Client: The target is a ferredoxin family protein from Burkholderiales: MAYVVTSACINCKHSTCVEVCPTDSFHEGPNMLVIHPEDCIDCAICVPECPERAIFAADEVPPAERESIERNAELADRWPSIMKRSAPMNGYETWRNVGPRWHVLLDYED
The starting nanobody, numbered sequentially, is: DVQLVESGGGLVQPGGSLRLSCAASESIFSKYAMAWYRQGPGEQRELVAVIDSDGIPAYADSVKGRFTISRDNAKNMVYLLMSNLRPEDTAVYYCNRITDAPWGQGTQVTVSS

Predicted structure:
Amino acid sequence: MAYVVTSACINCKHSTCVEVCPTDSFHEGPNMLVIHPEDCIDCAICVPECPERAIFAADEVPPAERESIERNAELADRWPSIMKRSAPMNGYETWRNVGPRWHVLLDYED
Amino acid sequence: DVQLVESGGGLVQPGGSLRLSCAASESIFSKYAMAWYRQGPGEQRELVAVIDSDGIPAYADSVKGRFTISRDNAKNMVYLLMSNLRPEDTAVYYCNRITDAPWGQGTQVTVSS
């Protein structure tokens, strides 16, 4: 079981987790980051790096965020790798503690 | 002094069209993903569309097929073509880069039947 990014990352994307991943397992969408489950080595180093506490072991994902398991796997195959952190998204602070928000996730057109 | 200017808003009927424009400074625009956001009365500002520096767009589900984001990198402009407008599209629309930068004043879009 890999680690997964939950919807708490949506509209935040602090990307602080990216630089500590030893296998570069993170992939970047328009308003979220995800972890590729096949590249993740279960080291957990990324978990404390997320200011939004968005990252969980797949078997420890809160029930309201169980959708994250399938979402990370699917989206990581379509979204490009990210290896260097950037700045957080505009307005990230207004999304803290909003609760599950998969309904506002964007995906690139192709 | 001003680094972002949104324009093109107005009052339209349901089913109508508007084209929003955003003029941005080089420091806000160059090499960044750009986005349109909107904020209805008493609502949180929400992301409507993103266009990356290579011109690949992404849209919120509520606007897919109706809105088109585009950019002109030579002029530091971002556009939002809005078609088939609905009353729920009524909001102040803001342009910005996707990462931390000051907000402009926005442009009001009102869809009234």

Consultant: Every structure and binding effect here is a computed prediction, however plausible, and none is a measurement.

Client: The first candidate is P57T/A58S, in the nanobody's CDR2. Pro57 forms a backbone hydrogen bond with target Glu109, and Ala58 nestles among target Pro30, Leu106, Asp107 and Tyr108. Does it retain, exceed or fall short of the start's predicted binding?

Consultant: It is predicted to fall far short. No reliable complex emerges, and neither substitution can be blamed individually.

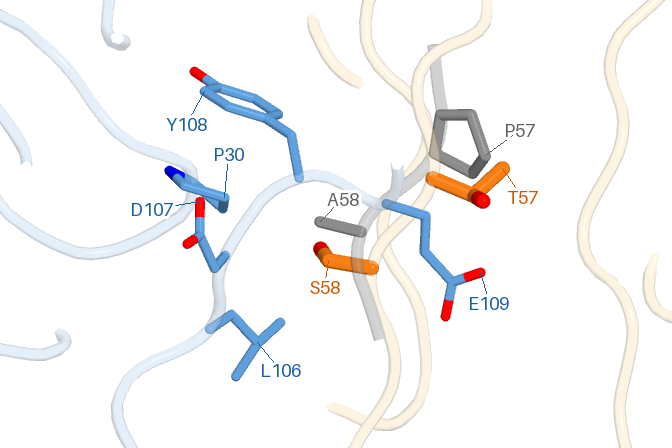
P57T/A58S near target Pro30 and Leu106 to Glu109, with old side chains gray, new ones orange and target residues blue. Throughout, dashed lines are the polar contacts of just the one model drawn; the discussion ignores those that don't recur across predictions.

Client: A58S/D100E also changes CDR3, where Asp100's backbone hydrogen-bonds to target Asn90. Is the effect positive, negative or null?

Consultant: About null in the prediction, so the start stays. Ser58 keeps target Pro30 and Tyr108, Glu100 only grazes Asn90, and neighboring contacts shift. Serine can apparently fit here.

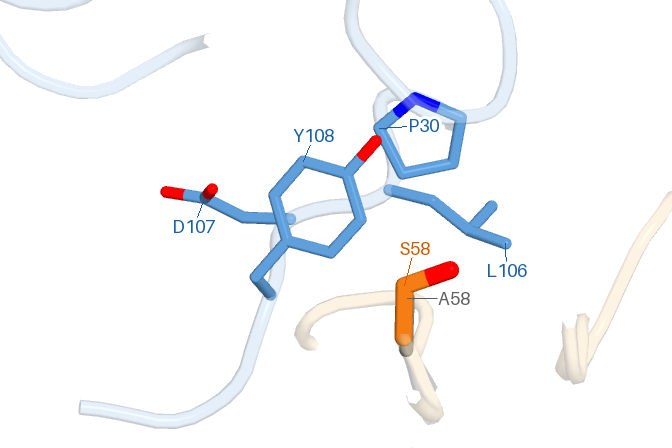
A58S beside target Pro30, Leu106, Asp107 and Tyr108.

Client: Tyr59 rests against target Glu109, and Ala101's backbone bonds to target Asn90. What is Y59K/A101F likely to do?

Consultant: It is expected to diminish binding. Lys59 adds a salt bridge to Glu109 and Phe101 keeps the backbone bond, so the contacts don't explain the loss.

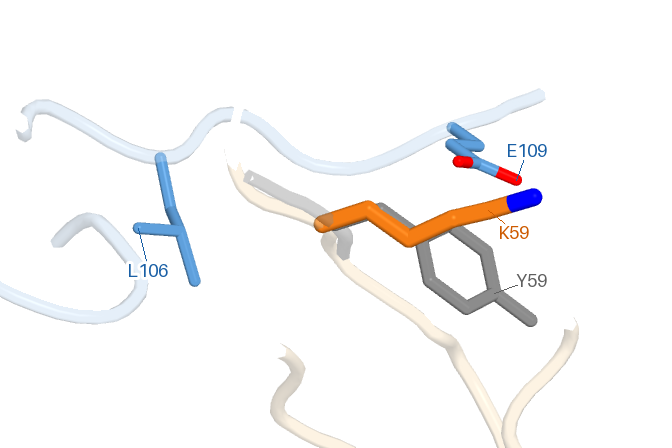
Y59K beside target Leu106 and Glu109.

Client: A58V/A101N alters the alanines by target Pro30 and Asn90. Which is predicted to bind more strongly, this or the start?

Consultant: The start, by a wide predicted margin. The candidate finds no dependable placement, perhaps because branched valine crowds Ala58's niche.

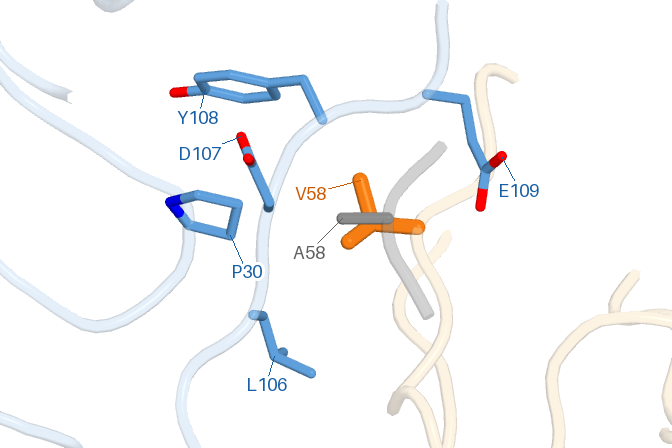
A58V near target Pro30 and Leu106 to Glu109.

Client: Ile56 lies against target Tyr108, while Ile98 touches target Met89 and pairs backbones with Asn90. Does I56R/I98T retain, exceed or fall short of the start's predicted binding?

Consultant: It is predicted to exceed it, becoming the best design so far. Arg56 still meets Tyr108, and Thr98 keeps the backbone bond without touching Met89, though nanobody Ala101 loses its bond. Arginine may suit the aromatic ring and acidic tail, but either substitution could be responsible.

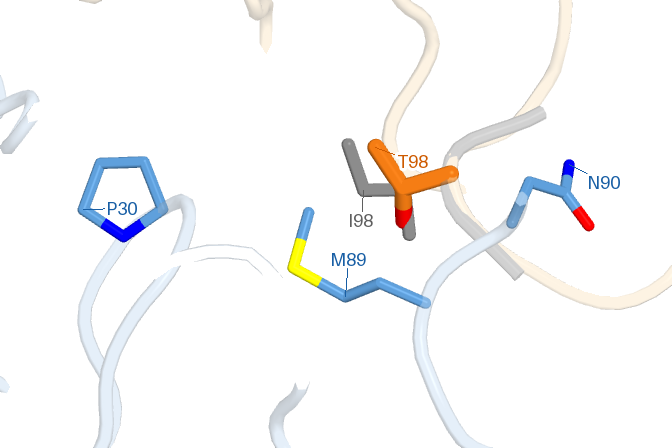
I98T beside target Pro30, Met89 and Asn90.

Client: On that design, Ala58 touches target Pro30, Leu106 and Tyr108, and Arg97's backbone bonds to target Asn90. Is A58F/R97N positive, negative or null?

Consultant: Strongly negative, as modelled, with no credible complex. A phenyl ring is probably too large for position 58.

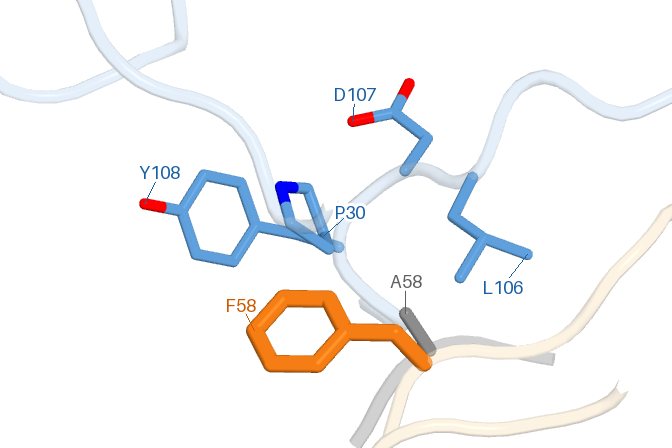
A58F beside target Pro30, Leu106, Asp107 and Tyr108.

Client: Arg56 contacts target Tyr108, and Thr99 contacts target Ala87. What should R56Y/T99N do to predicted binding?

Consultant: Likely weaken it. Asn99 adds a hydrogen bond to Ala87's backbone, but Tyr56 hardly reaches Tyr108, which may cost more than the bond returns.

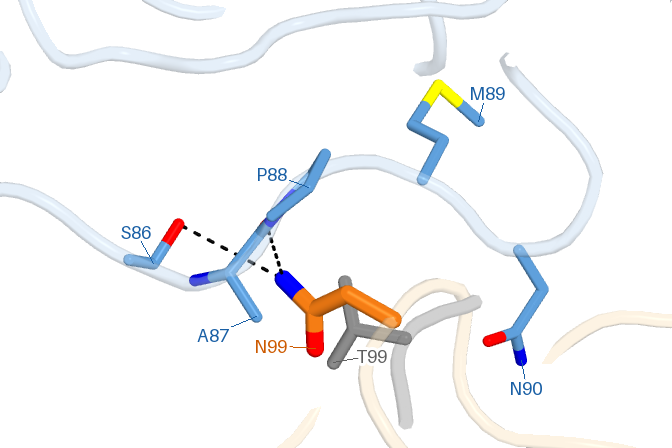
T99N beside target Ser86 to Asn90.

Client: P57W/R97S changes residues whose backbones bond to target Glu109 and Asn90, respectively. How does it rank against the best design so far?

Consultant: It appears weaker in the prediction. Trp57 keeps its bond and leans on Glu109, which gains a salt bridge from nanobody Lys64. However, Ser97 only brushes Asn90, and nanobody Val50 and Asp52 release target Pro30 and Tyr108, possibly outweighing the gains.

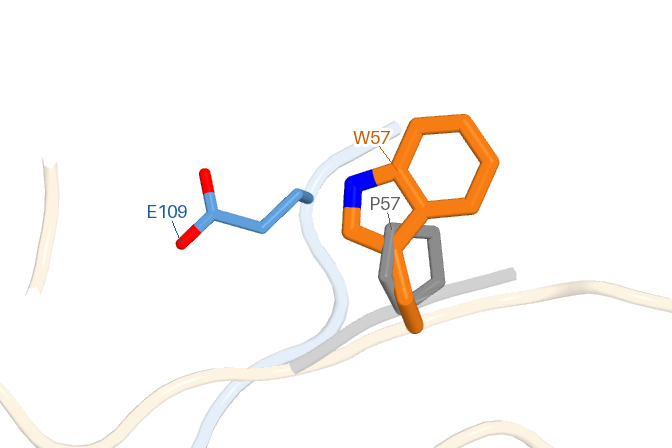
P57W beside target Glu109.

Client: Tyr59 sits against target Glu109, and CDR3's Asn96 just skims target Asn90. Does Y59F/N96H match, exceed or fall short of the best design so far?

Consultant: Its predicted binding falls far short, without a trustworthy arrangement. Histidine may fit poorly near Asn90, though that is untested alone.

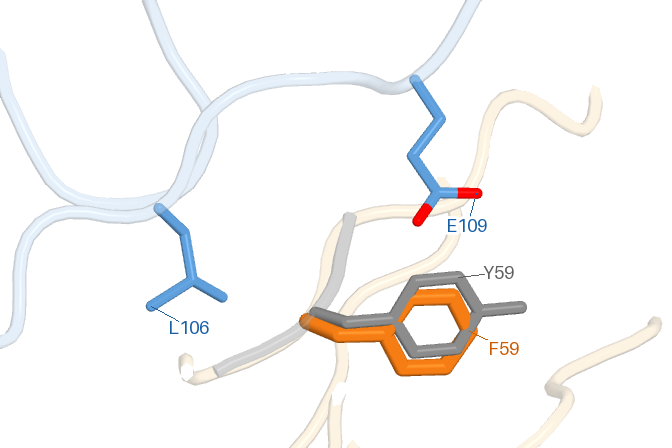
Y59F beside target Leu106 and Glu109.

Client: A58V/Y59K changes the neighbors touching target Pro30, Leu106, Tyr108 and Glu109. Positive, negative or null?

Consultant: Sharply negative in the prediction, with no settled complex. Both substitutions have appeared in candidates predicted to be weaker, so both may contribute.

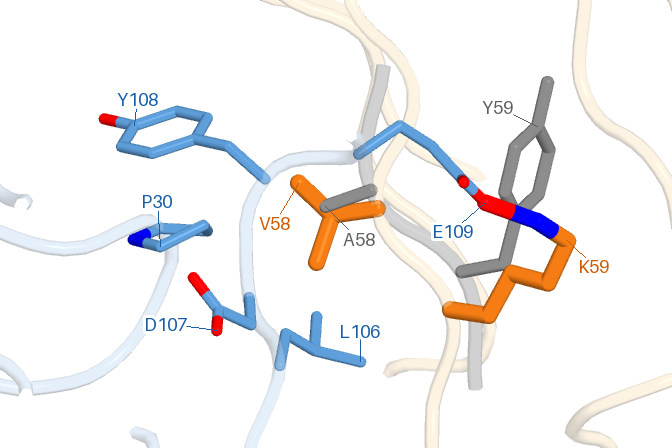
A58V/Y59K near target Pro30 and Leu106 to Glu109.

Client: CDR2's Gly55 has no lasting target contact, and Pro57 pairs backbones with target Glu109. What is G55E/P57T likely to do?

Consultant: It is expected to enhance binding, and it becomes the best design so far. Glu55 makes no stable contact, Thr57 keeps the backbone bond, and nanobody Ala101 regains its bond to target Asn90. The loop may sit more favorably, but the contacts offer little explanation.

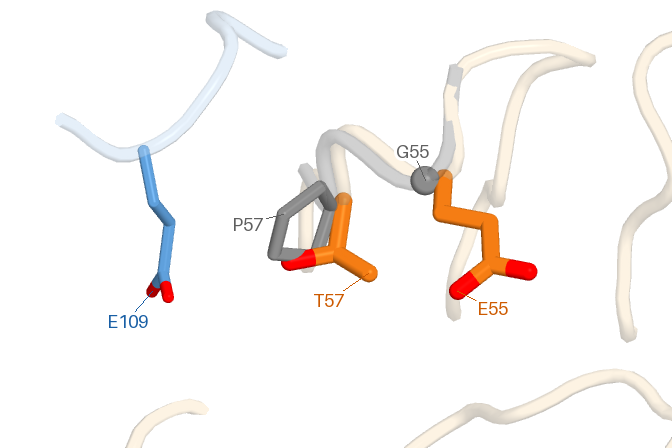
G55E/P57T with target Glu109.

Client: Ala58 remains in its niche, and Thr99 touches target Ala87 and Pro88. Which is predicted to bind more strongly, A58G/T99S or the new best?

Consultant: The best design so far appears much stronger, as modelled. Gly58 scarcely meets target Leu106, Asp107 and Tyr108, while Ser99 keeps only Ala87. Each substitution removes a methyl group, probably leaving gaps.

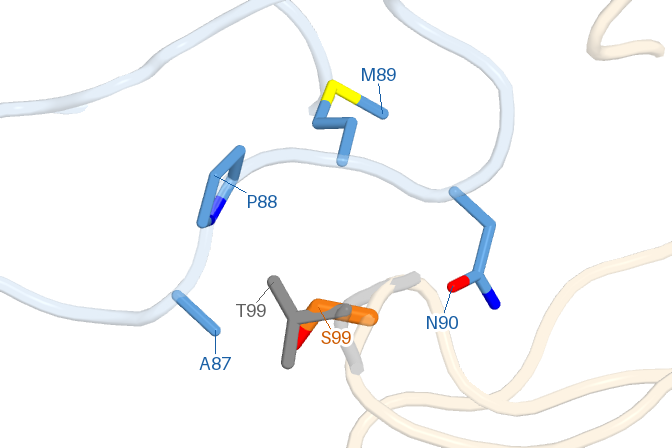
T99S beside target Ala87 to Asn90.

Client: A58V/Y59L replaces the alanine by target Pro30 and the tyrosine by target Glu109. Does it retain, exceed or fall short of the current predicted binding?

Consultant: It is expected to fall far short, with no convincing complex. Valine at 58 has now fared badly with three different partners, which suggests crowding.

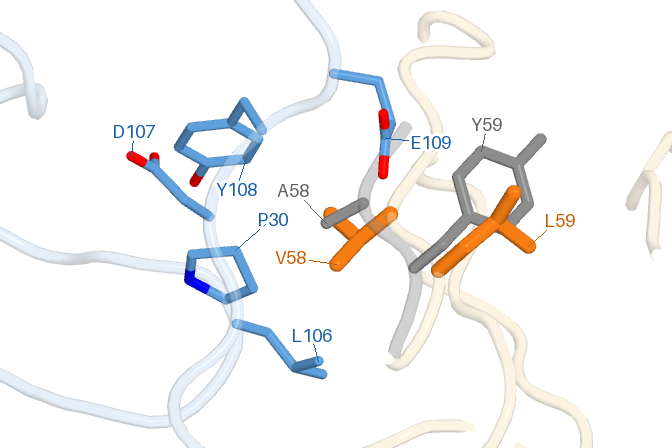
A58V/Y59L near target Pro30 and Leu106 to Glu109.

Client: Tyr59 still contacts target Glu109, and Arg97's backbone still bonds to target Asn90. Is Y59F/R97N positive, negative or null?

Consultant: Positive, as computed, making it the best design so far. Phe59 keeps Glu109. Asn97 has no persistent contact and Asp100 loses its bond, but nanobody Asn96 and framework Trp103 now hydrogen-bond to Asn90, whose amide can both donate and accept. That rearrangement may explain the gain. It also casts suspicion on these substitutions' earlier partners, N96H and A58F.

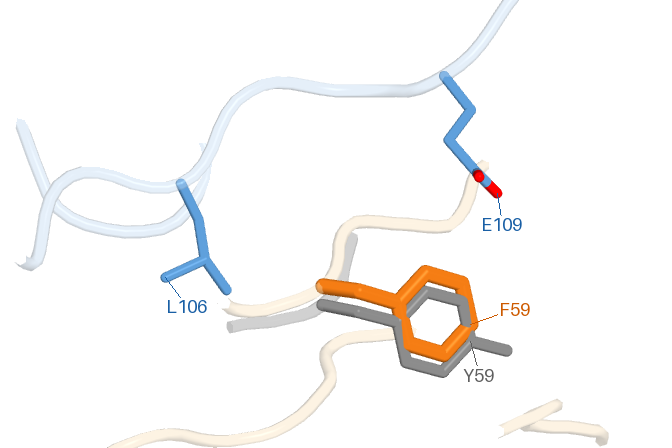
Y59F with target Leu106 and Glu109.

Client: A58T/N96H alters the alanine among target Pro30, Leu106 and Tyr108, and the asparagine now bonded to target Asn90. What is the likely effect?

Consultant: Binding is predicted to be much weaker, with no reliable placement. Threonine branches like valine, and histidine may disrupt the new bond.

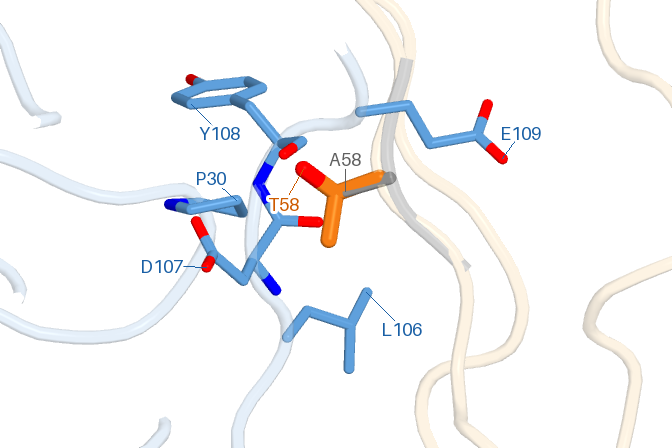
A58T, overlaid on the earlier design's pose, near target Pro30 and Leu106 to Glu109.

Client: A58S/T98N changes that same alanine and the threonine pairing backbones with target Asn90. Rank it against the best design so far.

Consultant: It looks far weaker in the prediction, giving no dependable complex. Serine was tolerated once, so Asn98 may be at fault, or serine's fit may depend on its neighbors.

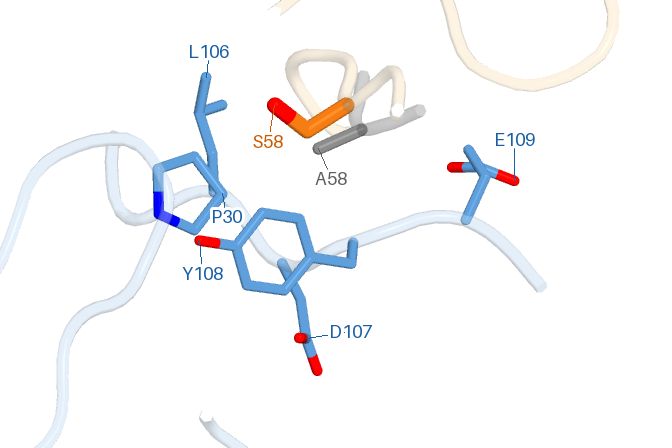
A58S near target Pro30 and Leu106 to Glu109.

Client: Arg56 now touches target Pro80 and Tyr108, and Phe59 touches target Glu109. Does R56I/F59Y, restoring both starting residues, retain, exceed or fall short of the current predicted binding?

Consultant: It falls far short in the prediction. Tyr59 keeps Glu109 and Ile56 keeps Tyr108, but not Pro80. Nanobody Val50 and Asp52 lose their contacts, and framework Gln44 loses a hydrogen bond to target Thr94. Arginine's reach may help seat the interface, though the two reversions aren't separated.

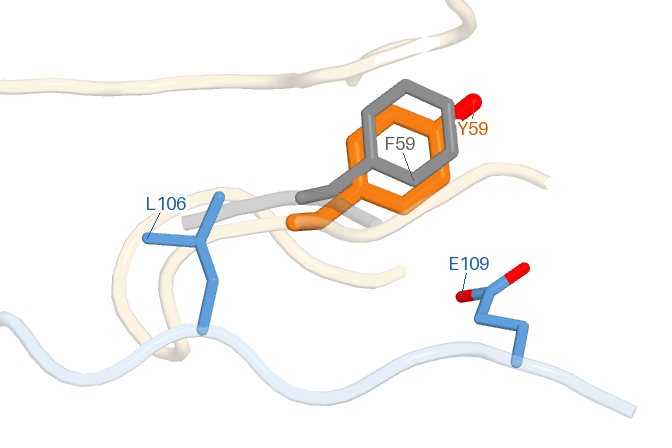
F59Y beside target Leu106 and Glu109.

Client: CDR2's Asp52 rests on target Tyr108, which Ala58 touches along with Pro30 and Leu106. Is D52N/A58L positive, negative or null?

Consultant: Strongly negative, as modelled, with no credible complex. Leucine probably overfills the niche, leaving Asn52's effect unknown.

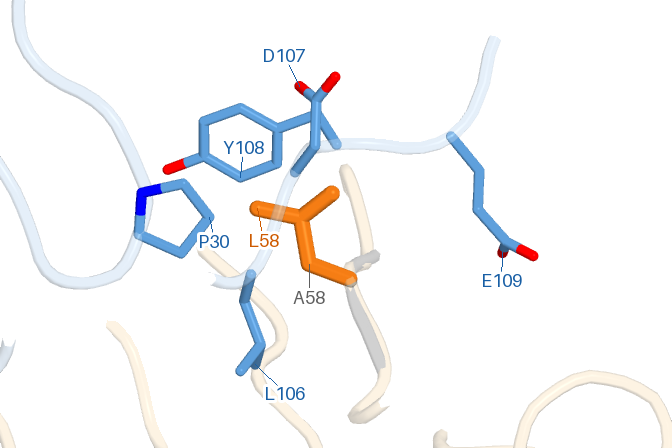
A58L, overlaid on the earlier design's pose, near target Pro30 and Leu106 to Glu109.

Client: Which design is best overall?

Consultant: The one carrying G55E/I56R/P57T/Y59F/R97N/I98T, predicted to bind far better than the start, with a confidently modelled interface: DVQLVESGGGLVQPGGSLRLSCAASESIFSKYAMAWYRQGPGEQRELVAVIDSDERTAFADSVKGRFTISRDNAKNMVYLLMSNLRPEDTAVYYCNNTTDAPWGQGTQVTVSS

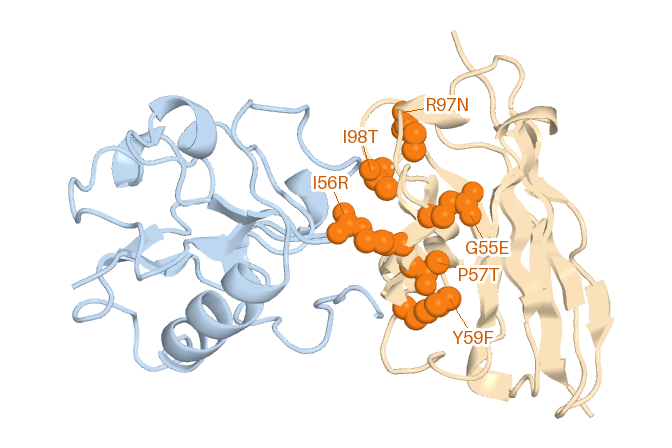
The whole final complex, with the target pale blue, the nanobody pale orange and changed side chains as orange spheres.

Client: What does this target want from a binder?

Consultant: Around target Pro30 and the Leu106 to Glu109 tail, the predictions favor alanine at nanobody position 58, with Leu47, Val50 and Asp52 packed nearby. They favor long, positive Arg56 across Pro80 and Tyr108, Thr57 hydrogen-bonding to Glu109, and an aromatic ring at 59, preferably phenylalanine.

At target Asn90, they favor hydrogen bonds from Asn96, Trp103 and the backbones of Thr98 and Ala101, with Thr99 against target Ala87. Framework Gln44 supplies a polar anchor at the target's helical Thr94 and Trp95.

Since substitutions came in pairs, individual preferences are inferences. The predictions most consistently disfavor bulky or branched residues at 58, and also argue against glycine there and histidine at 96. An added salt bridge or hydrogen bond does not ensure better predicted binding.